Interviewer: The target is the chemotaxis protein CheW from Alphaproteobacteria: MAELLLIVTLGGRRIAIDAAEVESVVEMEGLVPIPRGAPHIAGLTALRSRVLTVIDCHKSLGIAPPETECRDAIVVVRDGHPYALRVEAVEDVVEASADPAPLPARLAGGWRRAGRSMVEAEGRLLLLLDTASLIAGPDLAEAA

The starting nanobody, numbered sequentially along its chain, is: EVQLVESGGGLVQAGGSLRLSCVASGIDISDDANAWYRQPPGNERDWVATIYGDYINYADSVKGRFTVSRDNAKNTLYLQMNSLEPEDTATYYCWDFLENIWGQGTLVTVSS

This is the structural model for those sequences.
């Protein structure tokens, strides 16, 4: 049983992403803002001949902005559309070493909304985030 | 106001035992995930043990010698360390998942 996890830093903590969801890891060069977009949609960026929608993961999770600018992003393709999910750091790809466990009952806010389960890799218990939920952002940002 | 305070470290001869405590204040550790880490002198911080409900796991180097446990009524995390070896010399830290905070550490020195 070998599920691969990409380990990234968000909100000053290590979290896991299902590596199967990740197309690539990139360093972002520039950003074109989108007027009147949802708060967690940071804008557009170009990578060679592709336009990617940039997701501000801190705003998607409802957490404080990072102390240092985020230049790393993970590229996720969802429903044929490429997204760049900005993160504080990208560390490594590791194998999950145990079956997933439930989220803590008191996990709150965007972490609970985007959290899928607790997973273990290299002896560390980590929060596995759902990239679809990061892309979608908080429910309170829609249609209101 | 949220803090973790480790205690119980000290000097012990190889083969001996120590019990470390980590008292949490400002948070409730029940239904949380907690862990012990250690940092040997001049080295990186290494994972030692994790407890989360019925889930308990240990680093290979300490399996069978160390036992992590939790007393929710006292809001305290424990690490029972038996059959200590000089390689166990380190500063031991407790960690809380929900708050993502560390204690200040407690030094364990194992003499040969």
């Amino acid at each position: 049983m070998a599920e691969l996890l990409l380990i990234v830093t968000l909100g000053g903590r290590r979290i896991a992403i299902d590596a199967a969801e990740v197309e690539s890891v990139v360093e972002m060069e520039g950003l074109v803002p989108i007027p009147r977009g949802a708060p967690h949609i940071a804008g557009l960026t170009a990578l060679r001949s592709r336009v990617l929608t940039v997701i501000d993961c801190h705003k998607s999770l409802g957490i404080a902005p990072p102390e240092t600018e985020c230049r790393d992003a993970i590229v996720v393709v969802r429903d044929g559309h490429p997204y760049a999910l900005r993160v504080e750091a990208v560390e490594d790809v590791v194998e999950a070493s145990a079956d997933p466990a439930p989220l803590p009952a008191r996990l709150a806010g965007g972490w609970r909304r985007a959290g899928r389960s607790m997973v273990e890799a290299e002896g560390r218990l980590l929060l596995l985030l759902d990239t679809a939920s990061l892309i979608a952002g908080p429910d309170l940002a829609e249609a209101a | 106001e949220v803090q973790l305070v480790e205690s119980g470290g000290g000097l012990v001869q190889a083969g001996g035992s120590l019990r470390l405590s980590c008292v949490a204040s400002g948070i409730d550790i029940s239904d949380d995930a907690n862990a012990w880490y250690r940092q040997p002198p001049g080295n990186e911080r290494d994972w030692v043990a994790t407890i989360y409900g019925d889930y308990i796991n240990y680093a290979d180097s300490v399996k069978g010698r160390f036992t992590v446990s939790r007393d929710n009524a006292k809001n305290t995390l424990y690490l029972q360390m038996n059959s200590l070896e000089p390689e166990d010399t380190a500063t031991y830290y407790c960690w809380d998942f929900l708050e993502n905070i560390w204690g200040q550490g407690t030094l364990v020195t194992v003499s040969s």

Designer: Every structure and binding effect here is a computational prediction, not a laboratory measurement.

Interviewer: The first candidate is S30P, in the binder's CDR1. Is it predicted to be favourable or unfavourable for binding?

Designer: Unfavourable. The backbone of Ser30 hydrogen-bonds to the target's Arg106, and with proline there the model cannot place the binder with confidence. Proline restricts backbone shape and has no amide hydrogen, so it may disturb how this loop meets the arginine. The starting design remains the baseline.

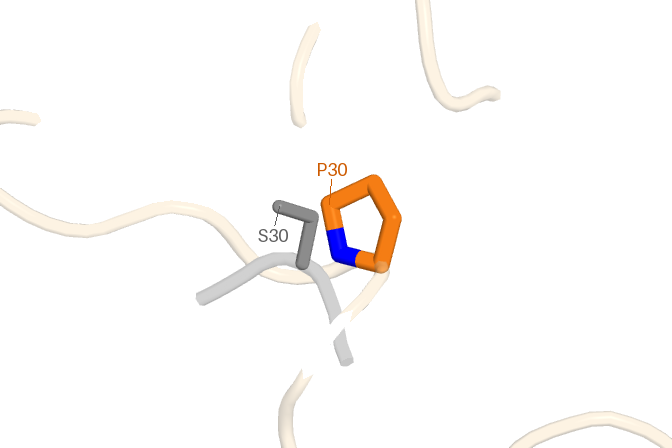
S30P, with no target residue near enough to draw; close-ups show the old side chain in gray, the new in orange and target residues in blue. The close-ups each come from a single predicted structure, whose polar contacts are dashed; the description keeps to bonds found in a majority of the models.

Interviewer: What's the predicted effect of Y52F, in CDR2?

Designer: Negative, so we keep tyrosine. Tyr52 lies against the target's Ala101, Pro104, Met118 and Leu125 and hydrogen-bonds to the backbone of Pro102 and Leu103. Phenylalanine gives no reliable pose. It keeps the ring without the hydroxyl, so perhaps a ring this bulky needs that polar anchor to sit well here.

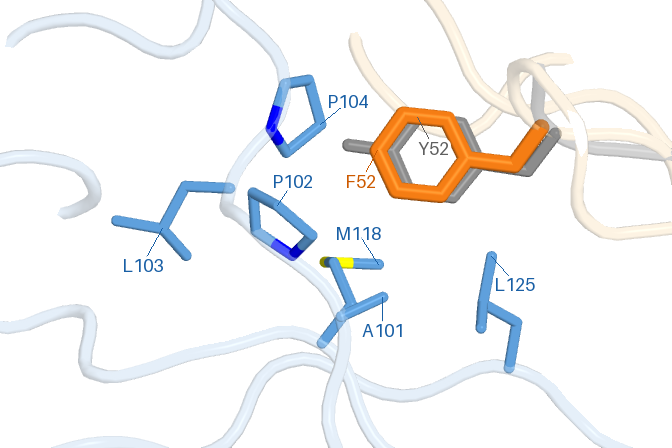
Y52F beside the target's Ala101, Pro102, Leu103, Pro104, Met118 and Leu125.

Interviewer: Is Y55E, also in CDR2, expected to be harmful or helpful to the complex?

Designer: Harmful, and it is dropped. Tyr55 hydrogen-bonds to the target's Glu120 and rests against both that residue and Leu125. With glutamate, the binder's placement becomes uncertain. The change removes an aromatic surface and puts a negative charge near another, which probably repels.

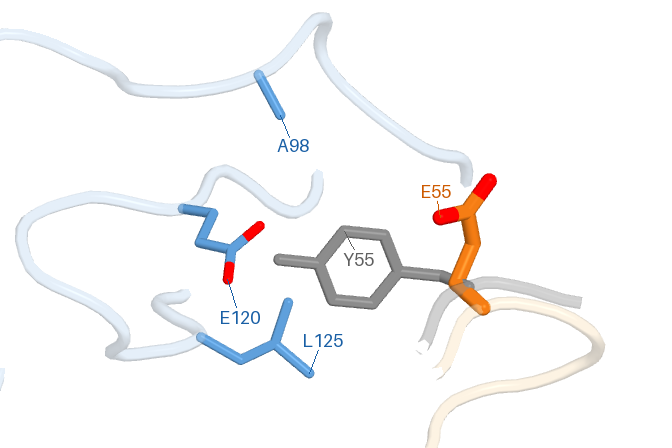
Y55E with the target's Ala98, Glu120 and Leu125.

Interviewer: How does the model rate T50N, in the same loop: favourable or unfavourable?

Designer: Favourable, and it becomes the baseline. Thr50 simply touches the target's Leu125. Asn50 keeps that contact and adds a hydrogen bond to Glu120, plausibly because its amide reaches farther and can donate to the carboxylate.

The binder's neighbouring residues adjust too. Tyr55 leaves Glu120 for the target's Ala101 and Pro102, Asn57 settles against Glu120, and Tyr52 comes away from Leu125. The new bond may therefore be only part of the benefit.

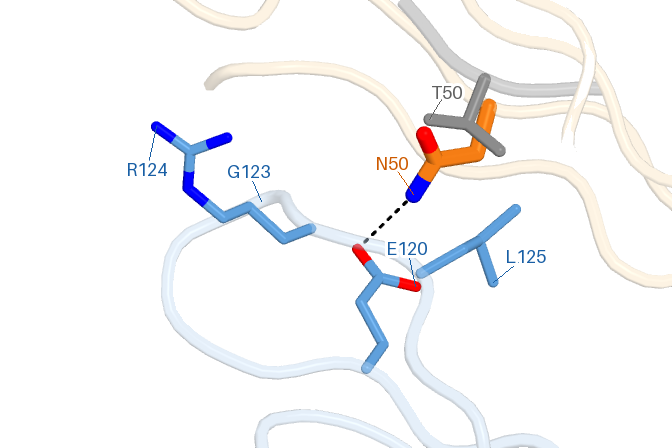
T50N with the target's Glu120, Gly123, Arg124 and Leu125.

Interviewer: What effect is predicted for Y52I on that baseline?

Designer: Positive, so it is carried forward. Ile52 gives up the tyrosine's hydrogen bonds to the target backbone and its contact with Ala101. It still meets Pro102, Pro104 and Met118, and it recovers Leu125. Elsewhere, the binder's Asp31 gains backbone-to-backbone hydrogen bonds with the target's Ala105 and Arg106, and the binder's Ala33 meets Pro104. Some contacts go, including the hydrogen bond from framework Trp47 to the target's Gly123.

So the hydroxyl is dispensable. My inference is that a compact, branched hydrocarbon suits this nonpolar patch and lets CDR1 settle closer. Phenylalanine was tried before T50N, though, so that comparison is imperfect.

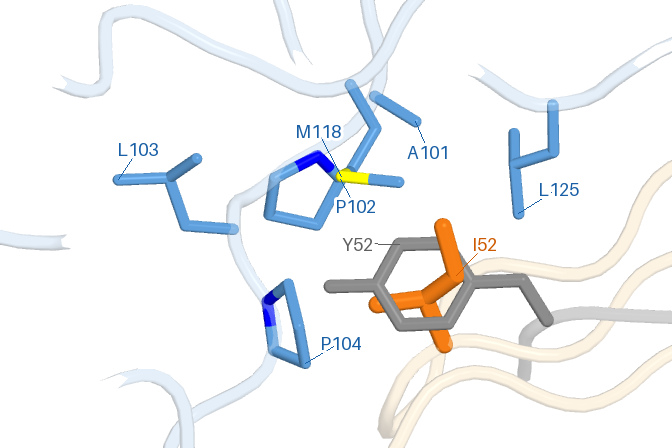
Y52I among the target's Ala101, Pro102, Leu103, Pro104, Met118 and Leu125.

Interviewer: Does D31W, in CDR1, help or harm the modelled complex?

Designer: It harms it greatly, and we keep aspartate. Asp31 sits against the target's Ala105 and Arg106 while bonding to their backbone. Trp31 retains those bonds and the Ala105 contact, but no longer packs against Arg106. That alone hardly explains so large a drop. The indole may be too bulky for a spot where the backbones run close together.

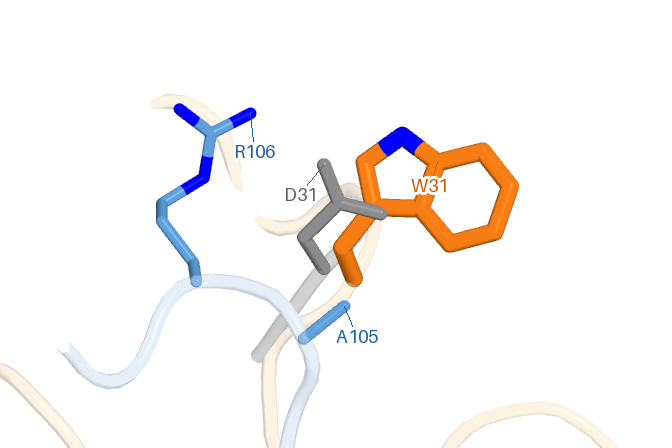
D31W next to the target's Ala105 and Arg106.

Interviewer: Is Y55T computed to be favourable or unfavourable?

Designer: Very unfavourable, so the baseline stands. Tyr55 now lies against the target's Ala101 and Pro102, whereas Thr55 makes no lasting contact with the target. Threonine has a hydroxyl too, but it probably lacks the reach and flat surface needed to cover those residues.

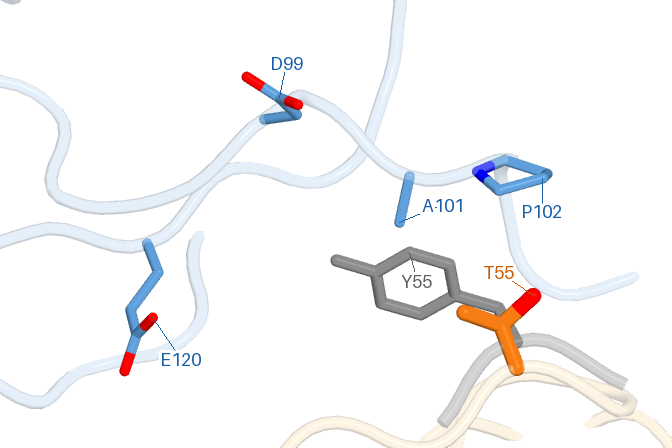
Y55T with the target's Asp99, Ala101, Pro102 and Glu120.

Interviewer: Moving to CDR3, what's the predicted effect of F97E?

Designer: Strongly negative, and it is discarded. Phe97 nestles among the target's Arg13, Pro104, Met118 and Leu127, and its backbone hydrogen-bonds to Arg13. Glutamate yields no dependable pose. Although an arginine is nearby, the site is largely nonpolar, and burying a carboxylate there is likely costly.

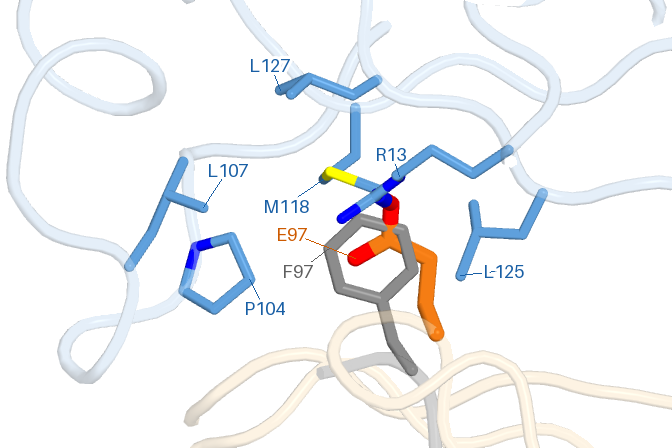
F97E with the target's Arg13, Pro104, Leu107, Met118, Leu125 and Leu127.

Interviewer: And F97L: harmful or helpful in the prediction?

Designer: Very harmful, so phenylalanine stays. The model again fails to settle on a complex, leaving no new contacts to examine. Leucine is nonpolar, which suggests that hydrophobicity is not enough. It may be unable to span the target's Arg13, Pro104 and Met118 as a flat ring does.

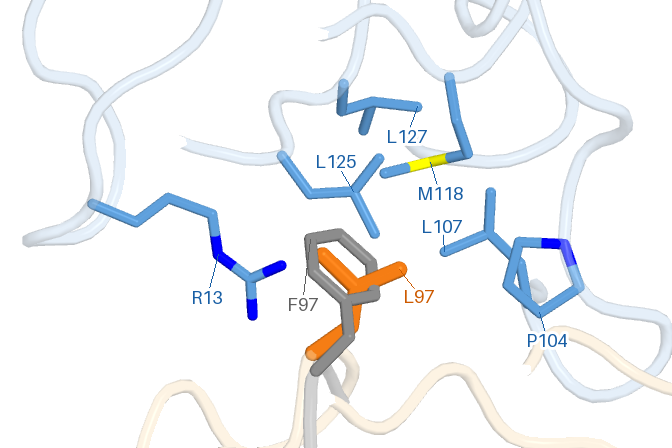
F97L with the target's Arg13, Pro104, Leu107, Met118, Leu125 and Leu127.

Interviewer: Does F97V come out as favourable or unfavourable?

Designer: Strongly unfavourable in the prediction, and it is set aside. Once more, no trustworthy pose replaces the phenylalanine's contacts. Valine is shorter still and branches near the backbone, so it would presumably leave much of the ring's space empty.

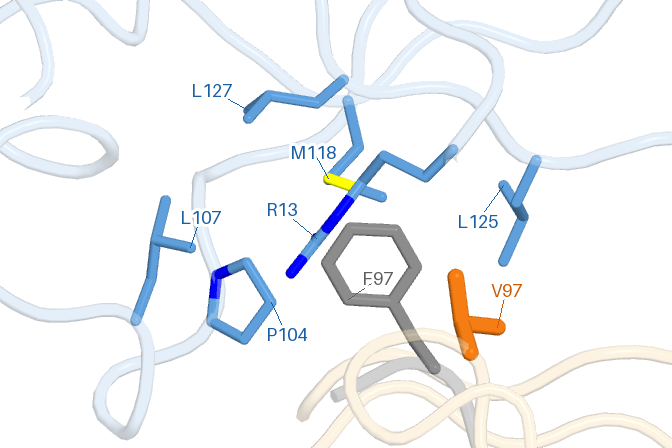
F97V with the target's Arg13, Pro104, Leu107, Met118, Leu125 and Leu127.

Interviewer: Back in CDR1, what does D31G do to predicted binding?

Designer: The effect is strongly positive, and this is the new baseline. Gly31 loses the aspartate's packing against the target's Ala105 and Arg106 but preserves the backbone hydrogen bonds to them. Elsewhere, the binder's Asn57 packs against the target's Glu120 again, and Ile52 moves off Pro104.

Those contacts don't account for the size of the gain. Taken with the tryptophan result, it suggests that this position works through its backbone, and that glycine's small size and flexibility ease a close approach.

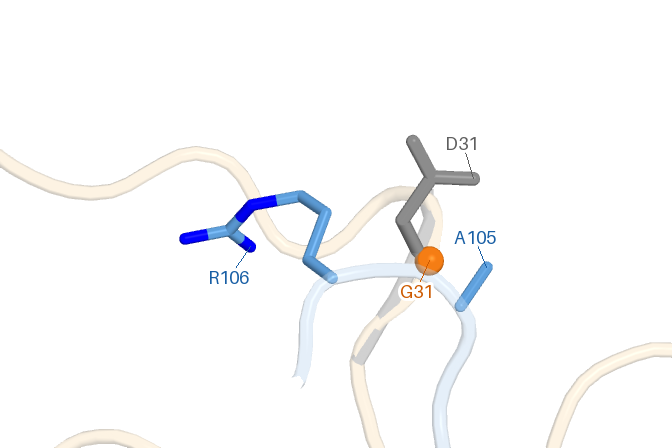
D31G next to the target's Ala105 and Arg106.

Interviewer: Is N57V, in CDR2, expected to help or harm?

Designer: To harm, by a wide margin, so asparagine is retained. Asn57 hydrogen-bonds to the target's Glu120 and packs against it, while Val57 only grazes it. The binder's Trp47 picks up a contact with Glu120, evidently without compensating. Valine's side chain cannot donate a hydrogen bond, so the carboxylate probably loses a useful partner.

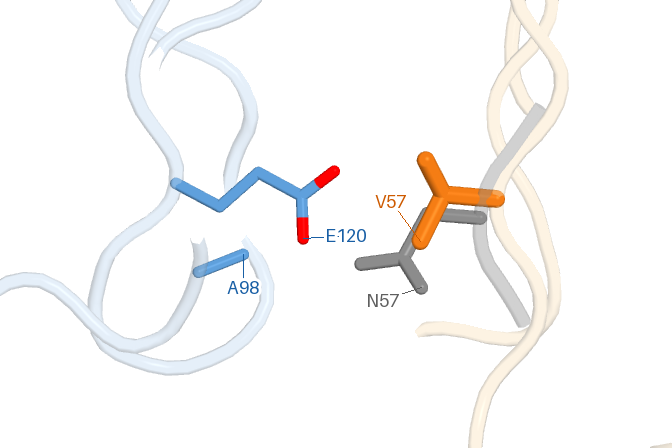
N57V with the target's Ala98 and Glu120.

Interviewer: Is I29L, in CDR1, predicted to be favourable or unfavourable?

Designer: Neither; it looks neutral, and the baseline is unchanged. Ile29 has no persistent contact with the target, and Leu29 just brushes Arg106. Exchanging similar hydrocarbons at the margin of the interface seems to matter little.

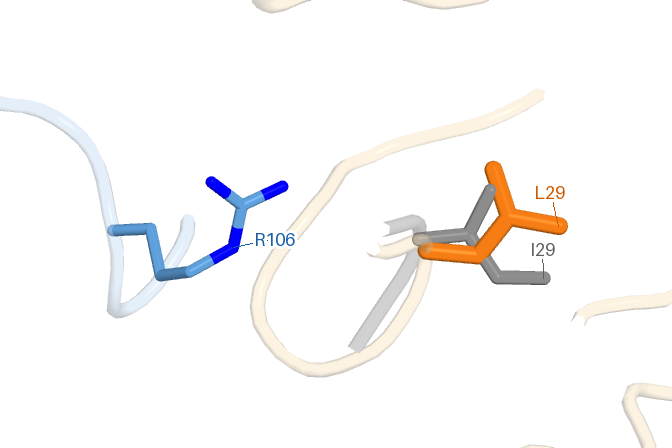
I29L near the target's Arg106.

Interviewer: What's the computed effect of F97Y?

Designer: Neutral, so we stay with phenylalanine. Tyr97 keeps the backbone hydrogen bond to the target's Arg13 and the packing against Arg13 and Met118, though it loses Pro104. The added hydroxyl brings no evident benefit. Since tyrosine is tolerated where glutamate, leucine and valine are not, the aromatic ring appears to be what matters.

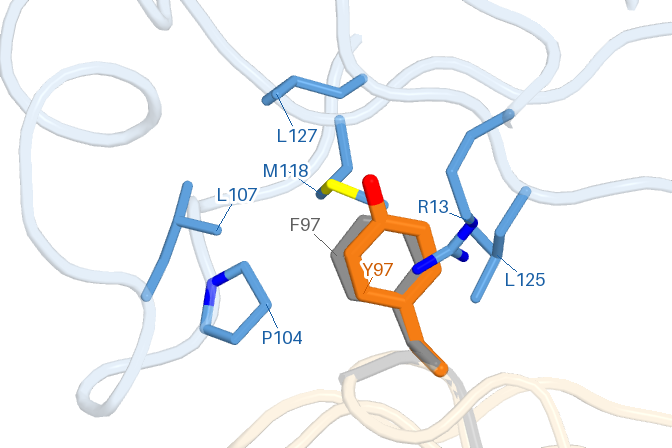
F97Y with the target's Arg13, Pro104, Leu107, Met118, Leu125 and Leu127.

Interviewer: Is D32T, in CDR1, harmful or helpful to the modelled complex?

Designer: Neither; it is roughly neutral and is not adopted. Asp32 forms a salt bridge with the target's Arg106, whereas Thr32 makes only a glancing contact with Pro104. The binder's Ser30 also loses its backbone bond to Arg106, and Leu98 replaces Phe97 against the target's Pro104. The contacts don't make clear why these losses cost so little. Perhaps the salt bridge is exposed to water and contributes only modestly.

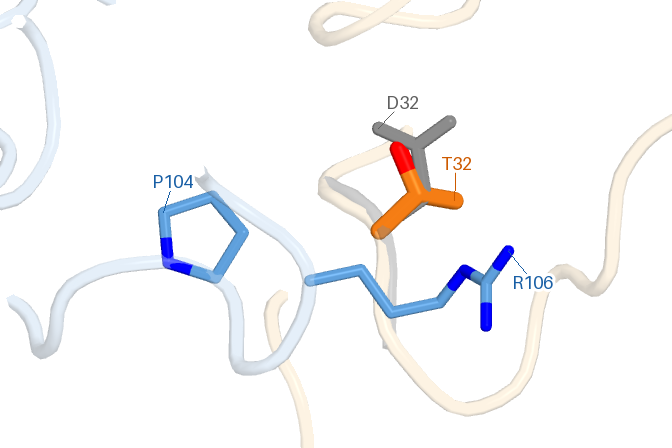
D32T with the target's Pro104 and Arg106.

Interviewer: Which design comes out best overall?

Designer: The one combining T50N, Y52I and D31G. It is predicted to bind far better than the starting nanobody, with a confidently modelled interface. Its sequence is: EVQLVESGGGLVQAGGSLRLSCVASGIDISGDANAWYRQPPGNERDWVANIIGDYINYADSVKGRFTVSRDNAKNTLYLQMNSLEPEDTATYYCWDFLENIWGQGTLVTVSS

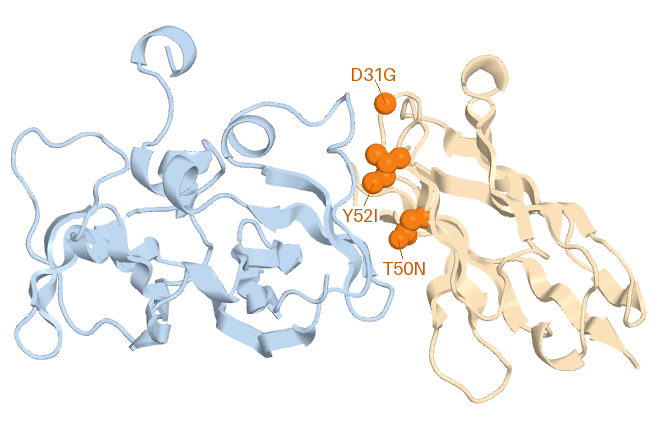
The final complex, with the target in pale blue, the binder in pale orange and the side chains that differ from the start as orange spheres.

Interviewer: What does this target want from a binder?

Designer: The predictions favour an aromatic ring at binder position 97, against the target's Arg13 and Met118, and a compact, branched nonpolar side chain at 52, against Pro102, Met118 and Leu125. The target's Glu120 is best served by hydrogen-bond donors: asparagines at binder positions 50 and 57, and Tyr55, which bonds to it again in the final model while covering Ala101 and Pro102. In CDR1, they favour glycine at 31, with its backbone paired to the target's Ala105 and Arg106. Binder positions 29 and 32 tolerate the changes tried.

They argue against proline at 30, bulk at 31, phenylalanine at 52, an acidic or short side chain at 55, a nonpolar replacement such as valine at 57, and giving up the ring at 97.